# Fitting a nanobody to a bacterial nucleotidyltransferase

The site on this bacterial nucleotidyltransferase poses a mixed chemical problem. Phenylalanine, leucine and valine lie beside glutamine, arginine and glutamate, so a binder must cover greasy surface while leaving polar groups either a partner or access to water.

Target sequence: MASLARAVERLKAALERPKDEFIRDSAIQRFEFTFELAWKTLKTFLELQGLEARSPRAAIRGAFQVGLLPEDPFWLEMLELRNLTNHTYDEALAERIYAELPKALERFQELLRRLEEPA

Starting nanobody: QVQLVESGGGLVQAGGSLRLSCAASGRGLSIVQLGWFRQAPGKERDIVAAIIVATGVTYYADSVKGRFTISRDNAKNTVYLQMNSLKPEDTAVYYCNAILLDKRTGELTASWGQGTQVTVSS

None of these binders was made or assayed, and all structures and binding effects are predictions. Numbering is sequential along each chain, not by an antibody scheme, and residues are the nanobody's unless marked as the target's. Each mutant is compared with the parent sequence, the best design so far.

## 1. I31H and V53A

Ile31 in CDR1 and Val53 in CDR2 only graze target Glu117. What do I31H and V53A do together?

Result: Predicted binding is improved, and this mutant becomes the parent sequence. His31 hydrogen-bonds to target Glu117, including through the backbone, while Ala53 brushes target Pro118 and Val57 leaves target Gly67. The new bonds may explain the gain, but neither mutation is tried alone.

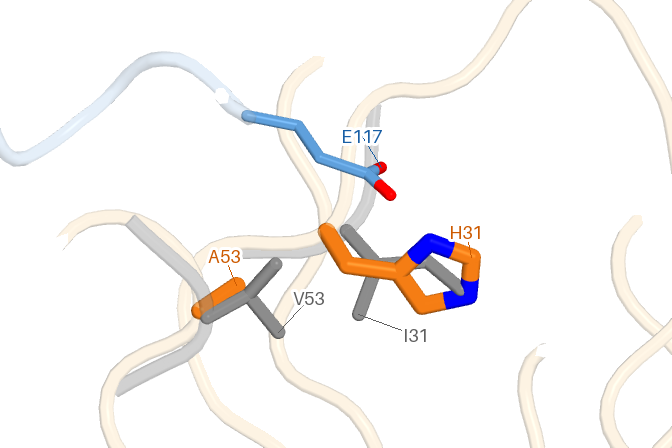
I31H and V53A near target Glu117, with old side chains gray, new ones orange and target residues blue. The close-ups each come from a single predicted structure, whose polar contacts are dashed; a bond that most other predictions lack is treated as absent in the text.

## 2. H31D and Y59V

His31 bonds to target Glu117, and Tyr59 in CDR2 rests against target Gln65 and Val66. How does a mutant with H31D and Y59V fare?

Result: It ranks far lower and is dropped. No reliable binding arrangement emerges. Aspartate may repel the target's glutamate, and valine would cover less surface than tyrosine's ring.

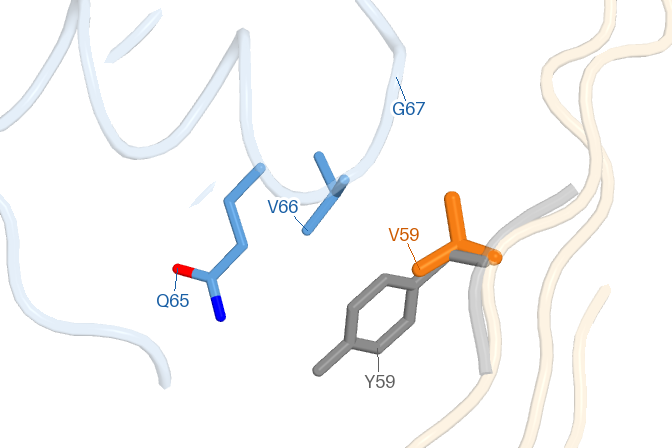
Y59V laid onto the parent's pose, beside target Gln65, Val66 and Gly67.

## 3. T109S

Thr109 in CDR3 makes only glancing contact with target Leu48. Does removing its methyl group with T109S matter?

Result: Predicted binding is essentially unchanged, and threonine stays. Ser109 makes the same faint contact, suggesting that the methyl contributes little.

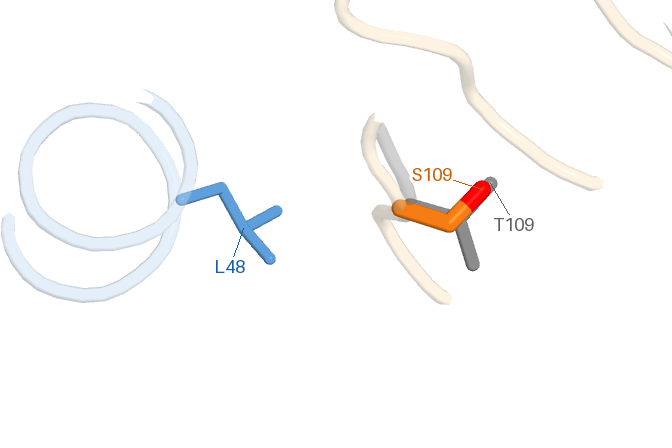
T109S beside target Leu48.

## 4. I52L

Ile52 in CDR2 lies against target Gly67 and Leu68. What happens when I52L moves the side chain's branch outward?

Result: The mutation is predicted to impair binding and is not kept. Leu52 holds target Leu68 but loses Gly67, while Ile99 picks up target Gln49. In this background, leucine seems to surrender local packing without enough in return.

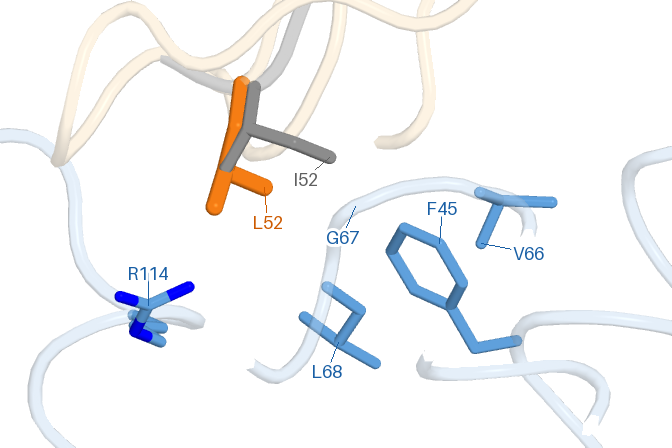
I52L among target Phe45, Gly67 and Leu68.

## 5. L101I

Leu101 in CDR3 now only skims target Leu115 and Glu116. How does the opposite isomer swap, L101I, compare?

Result: This mutant ranks higher and becomes the parent sequence. Ile101 settles against target Leu115. Since the two side chains are equal in size, the gain probably comes from shape, with isoleucine branching closer to the backbone.

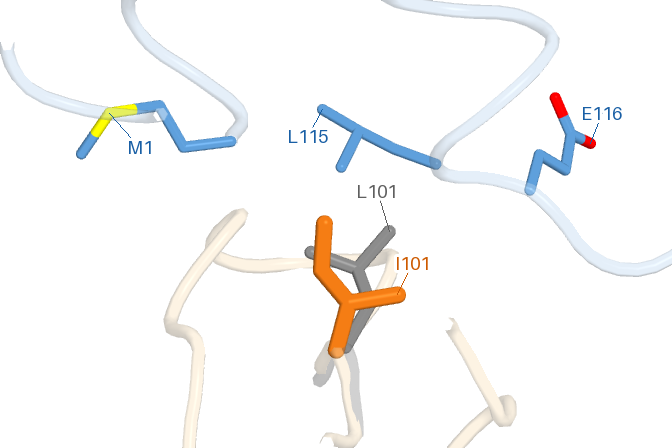
L101I near target Met1, Leu115 and Glu116.

## 6. A53R, I99F, R104Y and T105L

Ala53 brushes target Glu117. In CDR3, Ile99 covers target Phe45 and Leu48, Arg104 grazes target Ala2, and Thr105 shares a backbone hydrogen bond with that alanine. What follows from A53R, I99F, R104Y and T105L?

Result: Predicted binding is sharply reduced, so the parent sequence stands. The nanobody cannot be placed with confidence. Phe99 may crowd the hydrophobic patch, although any of the four mutations could contribute.

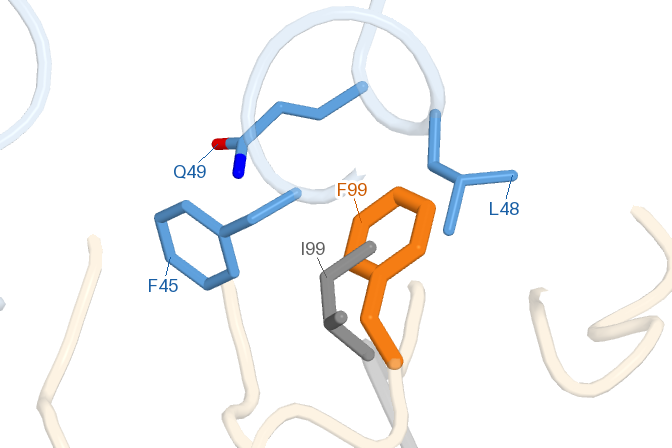
I99F laid onto the parent's pose, with target Phe45, Leu48 and Gln49.

## 7. T109S with Ile101 present

Thr109 still sits at the fringe of target Leu48. Does T109S behave differently in the current parent sequence?

Result: The mutant again ranks about level and is not adopted. Ser109 stays just as peripheral, which probably explains why either small hydroxyl side chain serves.

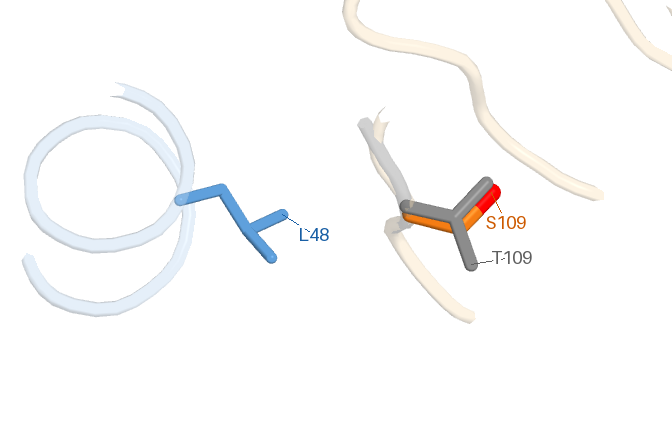
T109S next to target Leu48.

## 8. H31I, I52L, T109S and A110P

His31 bonds to and leans on target Glu117, and Ile52 meets target Gly67 and Leu68. In CDR3, Thr109 grazes target Leu48 while Ala110 rests on it. How do H31I, I52L, T109S and A110P combine?

Result: Together they are predicted to improve binding, and all four enter the parent sequence. Ile31 retains the packing and backbone bond with target Glu117, so that bond does not need histidine. Leu52 meets target Phe45 and Leu68, while Pro110 rests on target Leu48 and Ser109 skims it. Elsewhere, framework Ile47 gains target Gln49 and Val57 regains target Gly67, though Tyr59 loses a hydrogen bond to target Gln65.

I52L ranks lower alone, so its companions either offset its cost or change its fit. Proline may stiffen the end of CDR3, but no single mutation can take the credit.

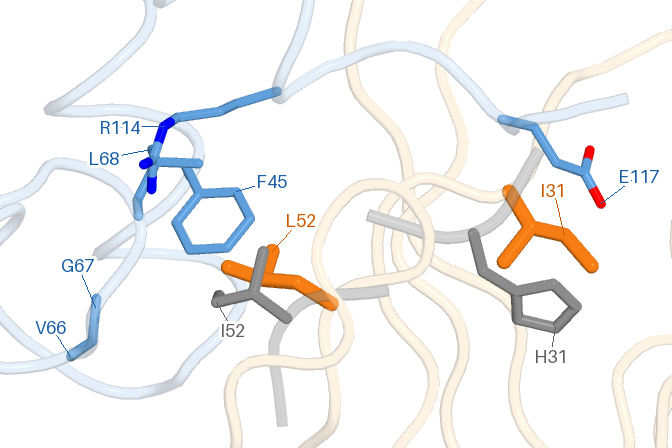
I52L and H31I with target Phe45, Leu68 and Glu117.

## 9. S109W and P110K

Ser109 lightly touches target Leu48, and Pro110 sits against it. What do the larger side chains of S109W and P110K bring?

Result: The pair ranks much lower and is discarded. Contacts with target Leu48 persist, Ile99 gains target Gln49, and Lys103 gains target Glu116. However, Ile31 loses its backbone bond to target Glu117 and Leu52 leaves target Phe45, suggesting a shift across the interface.

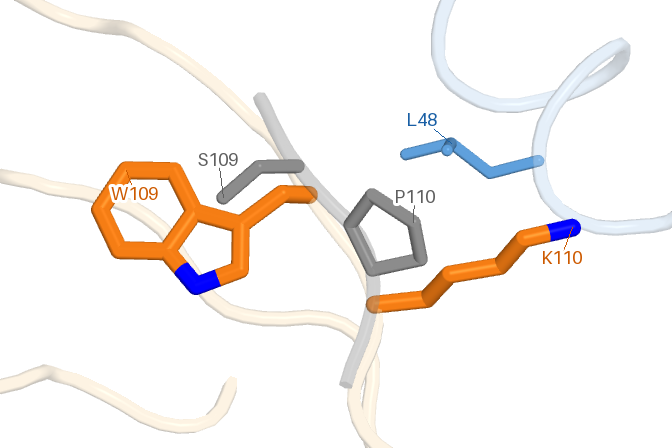
P110K and S109W beside target Leu48.

## 10. T105G

Thr105 in CDR3 has only faint contact with target Met1 and Ser3. What if T105G removes its side chain?

Result: Predicted binding is greatly reduced, and threonine is retained. Gly105 instead brushes target Leu4, Ala5 and Glu116, and Ile31 loses its backbone bond to target Glu117. Glycine's flexibility may let the loop rearrange, so a residue with little contact can still matter.

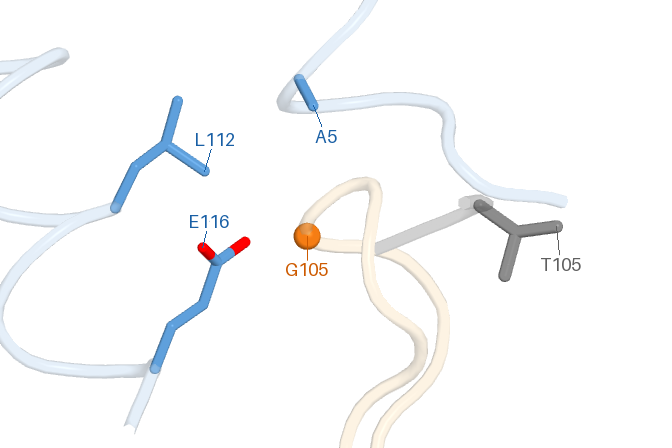
T105G with the parent laid onto the new pose, near target Ala5, Leu112 and Glu116.

## 11. T55W and I99F

Thr55 in CDR2 lies along target Arg114, and Ile99 covers target Phe45 and Leu48. How do the aromatic mutations T55W and I99F fit?

Result: They are predicted to impair binding severely, and neither is kept. The modelled complex is too uncertain to read. Excess bulk is a plausible cause, and I99F recurs from mutant 6, though it is not isolated.

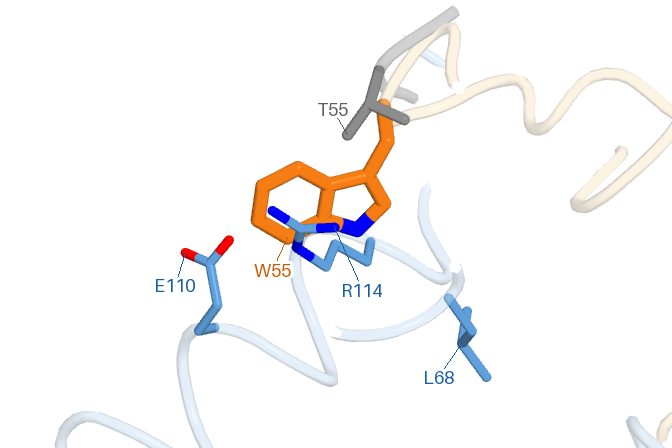
T55W laid onto the parent's pose, near target Leu68, Glu110 and Arg114.

## 12. L52G, A53S, R104K and L108G

Leu52 contacts target Phe45 and Leu68, and Leu108 in CDR3 contacts target Thr44 and Phe45. Ala53 grazes target Pro118, while Arg104 has no steady partner. What comes of L52G, A53S, R104K and L108G?

Result: The mutant ranks far below the parent sequence and is set aside. It has no dependable docked position. Removing both leucines probably strips packing from target Phe45 and loosens the loops, though the milder mutations may also contribute.

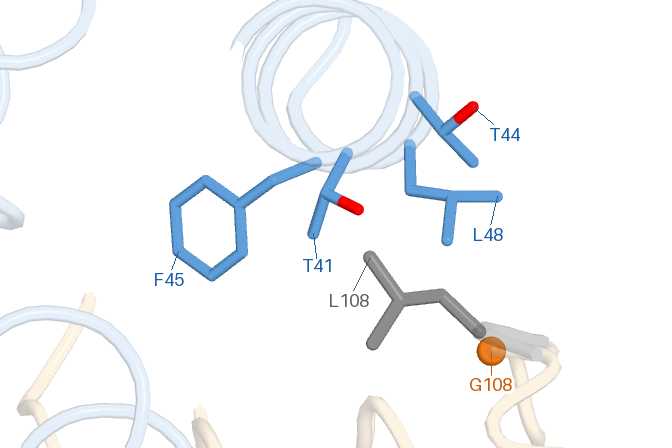
L108G laid onto the parent's pose, with target Thr44, Phe45 and Leu48.

## 13. Y59H and I99G

Tyr59 rests on target Val66, and Ile99 on target Phe45 and Leu48. Where do Y59H and I99G leave the design?

Result: Predicted binding is strongly reduced, and both mutations are rejected. No convincing complex forms in the model. Glycine likely leaves a gap over the hydrophobic patch, and the more polar histidine may suit the target's valine less well.

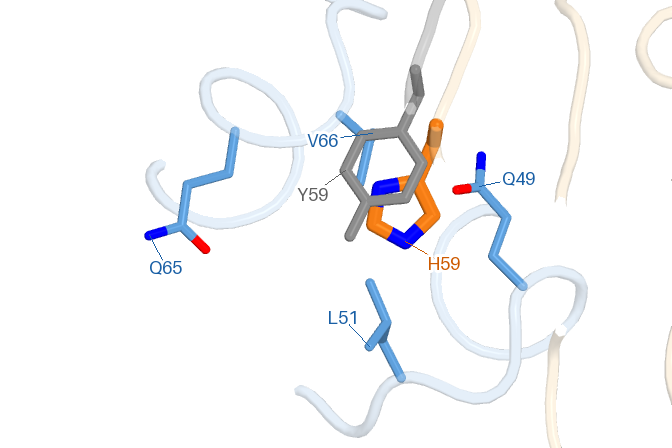
Y59H near target Gln49, Gln65 and Val66.

## 14. L52F, T55D, Y59A and L108N

Leu52 and Leu108 both meet target Phe45, Thr55 meets target Arg114, and Tyr59 meets target Val66. What is the net effect of L52F, T55D, Y59A and L108N?

Result: This combination ranks far lower and is not carried forward. Its placement is uncertain. Aspartate could in principle pair with the target's arginine, but lost nonpolar surface at 59 and 108, or crowding at 52, may outweigh that.

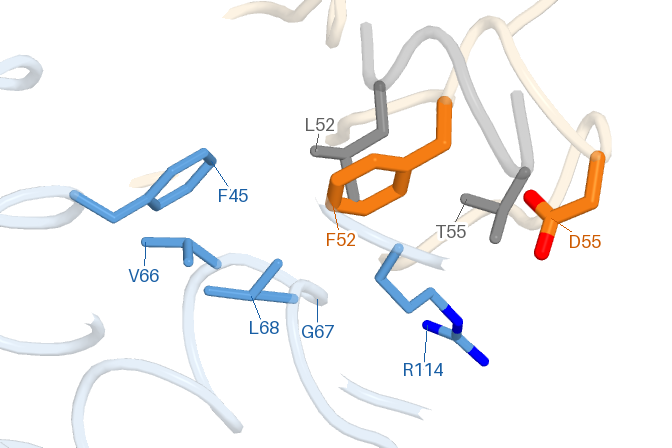
L52F and T55D with target Phe45, Leu68 and Arg114.

## 15. I101F

Ile101 nestles against target Leu115. What changes when I101F puts a ring there?

Result: Predicted binding is reduced, so isoleucine stays. Phe101 reaches target Leu112 as well as Leu115, Ser30 and Lys103 gain target Glu116, and Leu52 replaces Val57 on target Gly67. Framework Arg72, however, loses a salt bridge to target Glu117. Accommodating the ring may cost more than the extra packing returns.

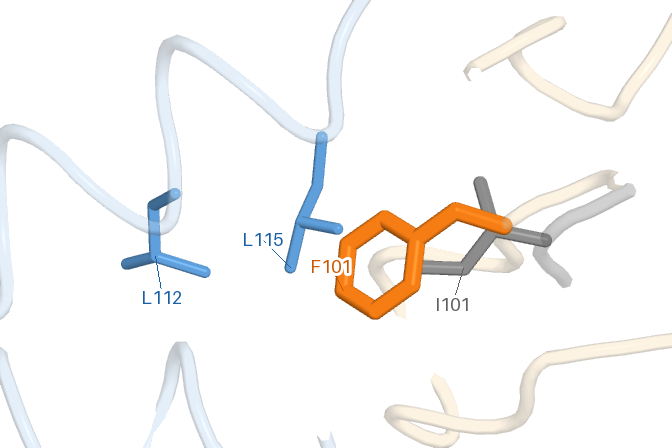
I101F beside target Leu112 and Leu115.

## 16. I101L, D102N, S109T and P110A

Ile101 contacts target Leu115, Pro110 and more faintly Ser109 touch target Leu48, and Asp102 has no stable target contact. What happens when I101L, S109T and P110A restore starting residues alongside D102N?

Result: The set is predicted to impair binding greatly and is dropped. Leu101 meets target Met1 instead of Leu115, while positions 109 and 110 keep their contacts. Ile99 takes over target Gln49 from Ile47, Leu52 leaves target Phe45, and Val57 leaves target Gly67. CDR3 therefore seems to influence how distant residues sit.

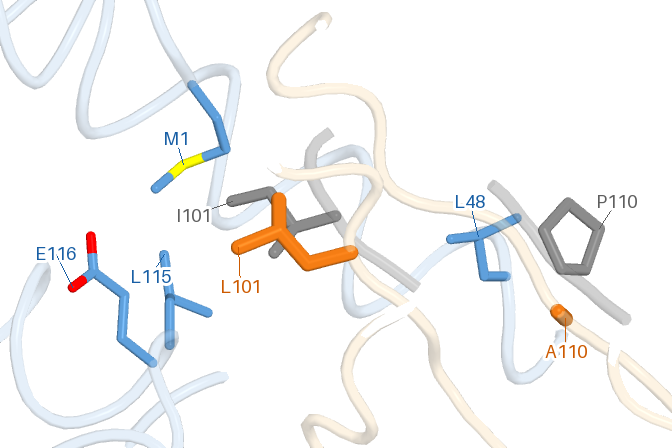
I101L and P110A with target Met1, Leu48 and Leu115.

## 17. S30D and G106A

Ser30 in CDR1 skims target Glu117, and Gly106 in CDR3 skims target Ser3. How does the design respond to S30D and G106A?

Result: It ranks much lower, leaving the parent sequence in place. Asp30 brings negative charge close to target Glu117, and Ala106 brushes target Met1. Repulsion is a likely cause, although replacing glycine could also strain the loop.

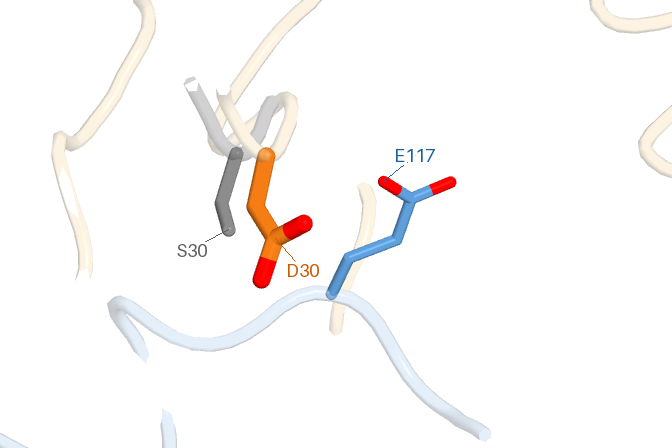
S30D beside target Glu117.

## 18. A54W

Ala54 in CDR2 sits against target Arg114. What does the much larger side chain of A54W do?

Result: Predicted binding is reduced, and alanine remains. Trp54 spreads over target Arg113, Arg114 and Pro118, but Ile31 loses its backbone bond to target Glu117. The ring may nudge the target's tail away from CDR1.

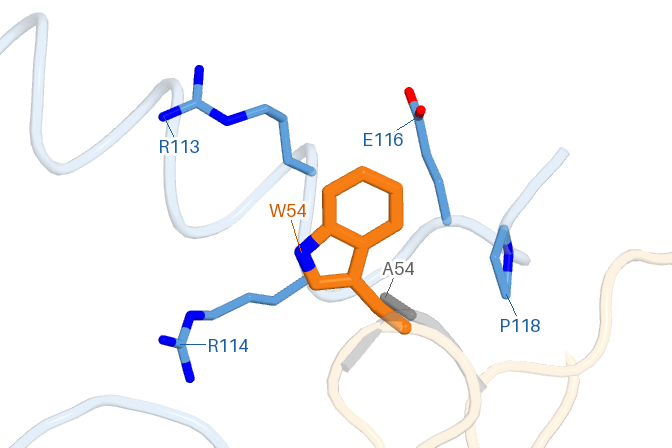
A54W among target Arg113, Arg114, Glu116 and Pro118.

## What this target wants

Mutant 8 is the best design overall and ranks far higher than the start in predicted binding. Its net mutations are I52L, V53A, L101I, T109S and A110P.

Final nanobody: QVQLVESGGGLVQAGGSLRLSCAASGRGLSIVQLGWFRQAPGKERDIVAAILAATGVTYYADSVKGRFTISRDNAKNTVYLQMNSLKPEDTAVYYCNAILIDKRTGELSPSWGQGTQVTVSS

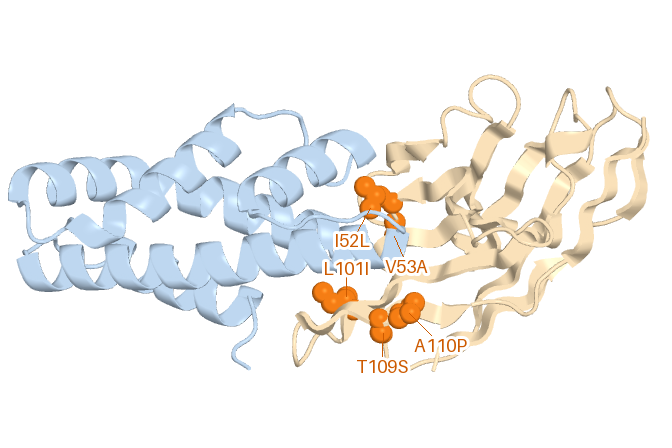
The final complex, with the target pale blue, the nanobody pale orange and side chains that differ from the start as orange spheres.

The predictions favor medium-sized aliphatic side chains over the target's hydrophobic surface. Val32, Leu52, Ile99 and Leu108 surround target Phe45, Ile99 and Pro110 cover target Leu48, and Ile101 suits target Leu115 better than leucine or phenylalanine does. Nearby, small Ala54 and Thr55 lie along target Arg114, while Val57 and Tyr59 cover target Gly67 and Val66.

They also favor keeping the polar anchors. Gln33 hydrogen-bonds to target Gln49, flanked by Phe37 and Ile47, and target Glu117 takes both a backbone hydrogen bond with Ile31 and a salt bridge with Arg72.

The predictions argue against bulky rings at 54 and 101 and glycine at 105. Less certainly, because those mutations come in groups, they disfavor acidic residues at 30 and 31, bulk at 109 and 110, phenylalanine at 99, and stripping the side chains around target Phe45.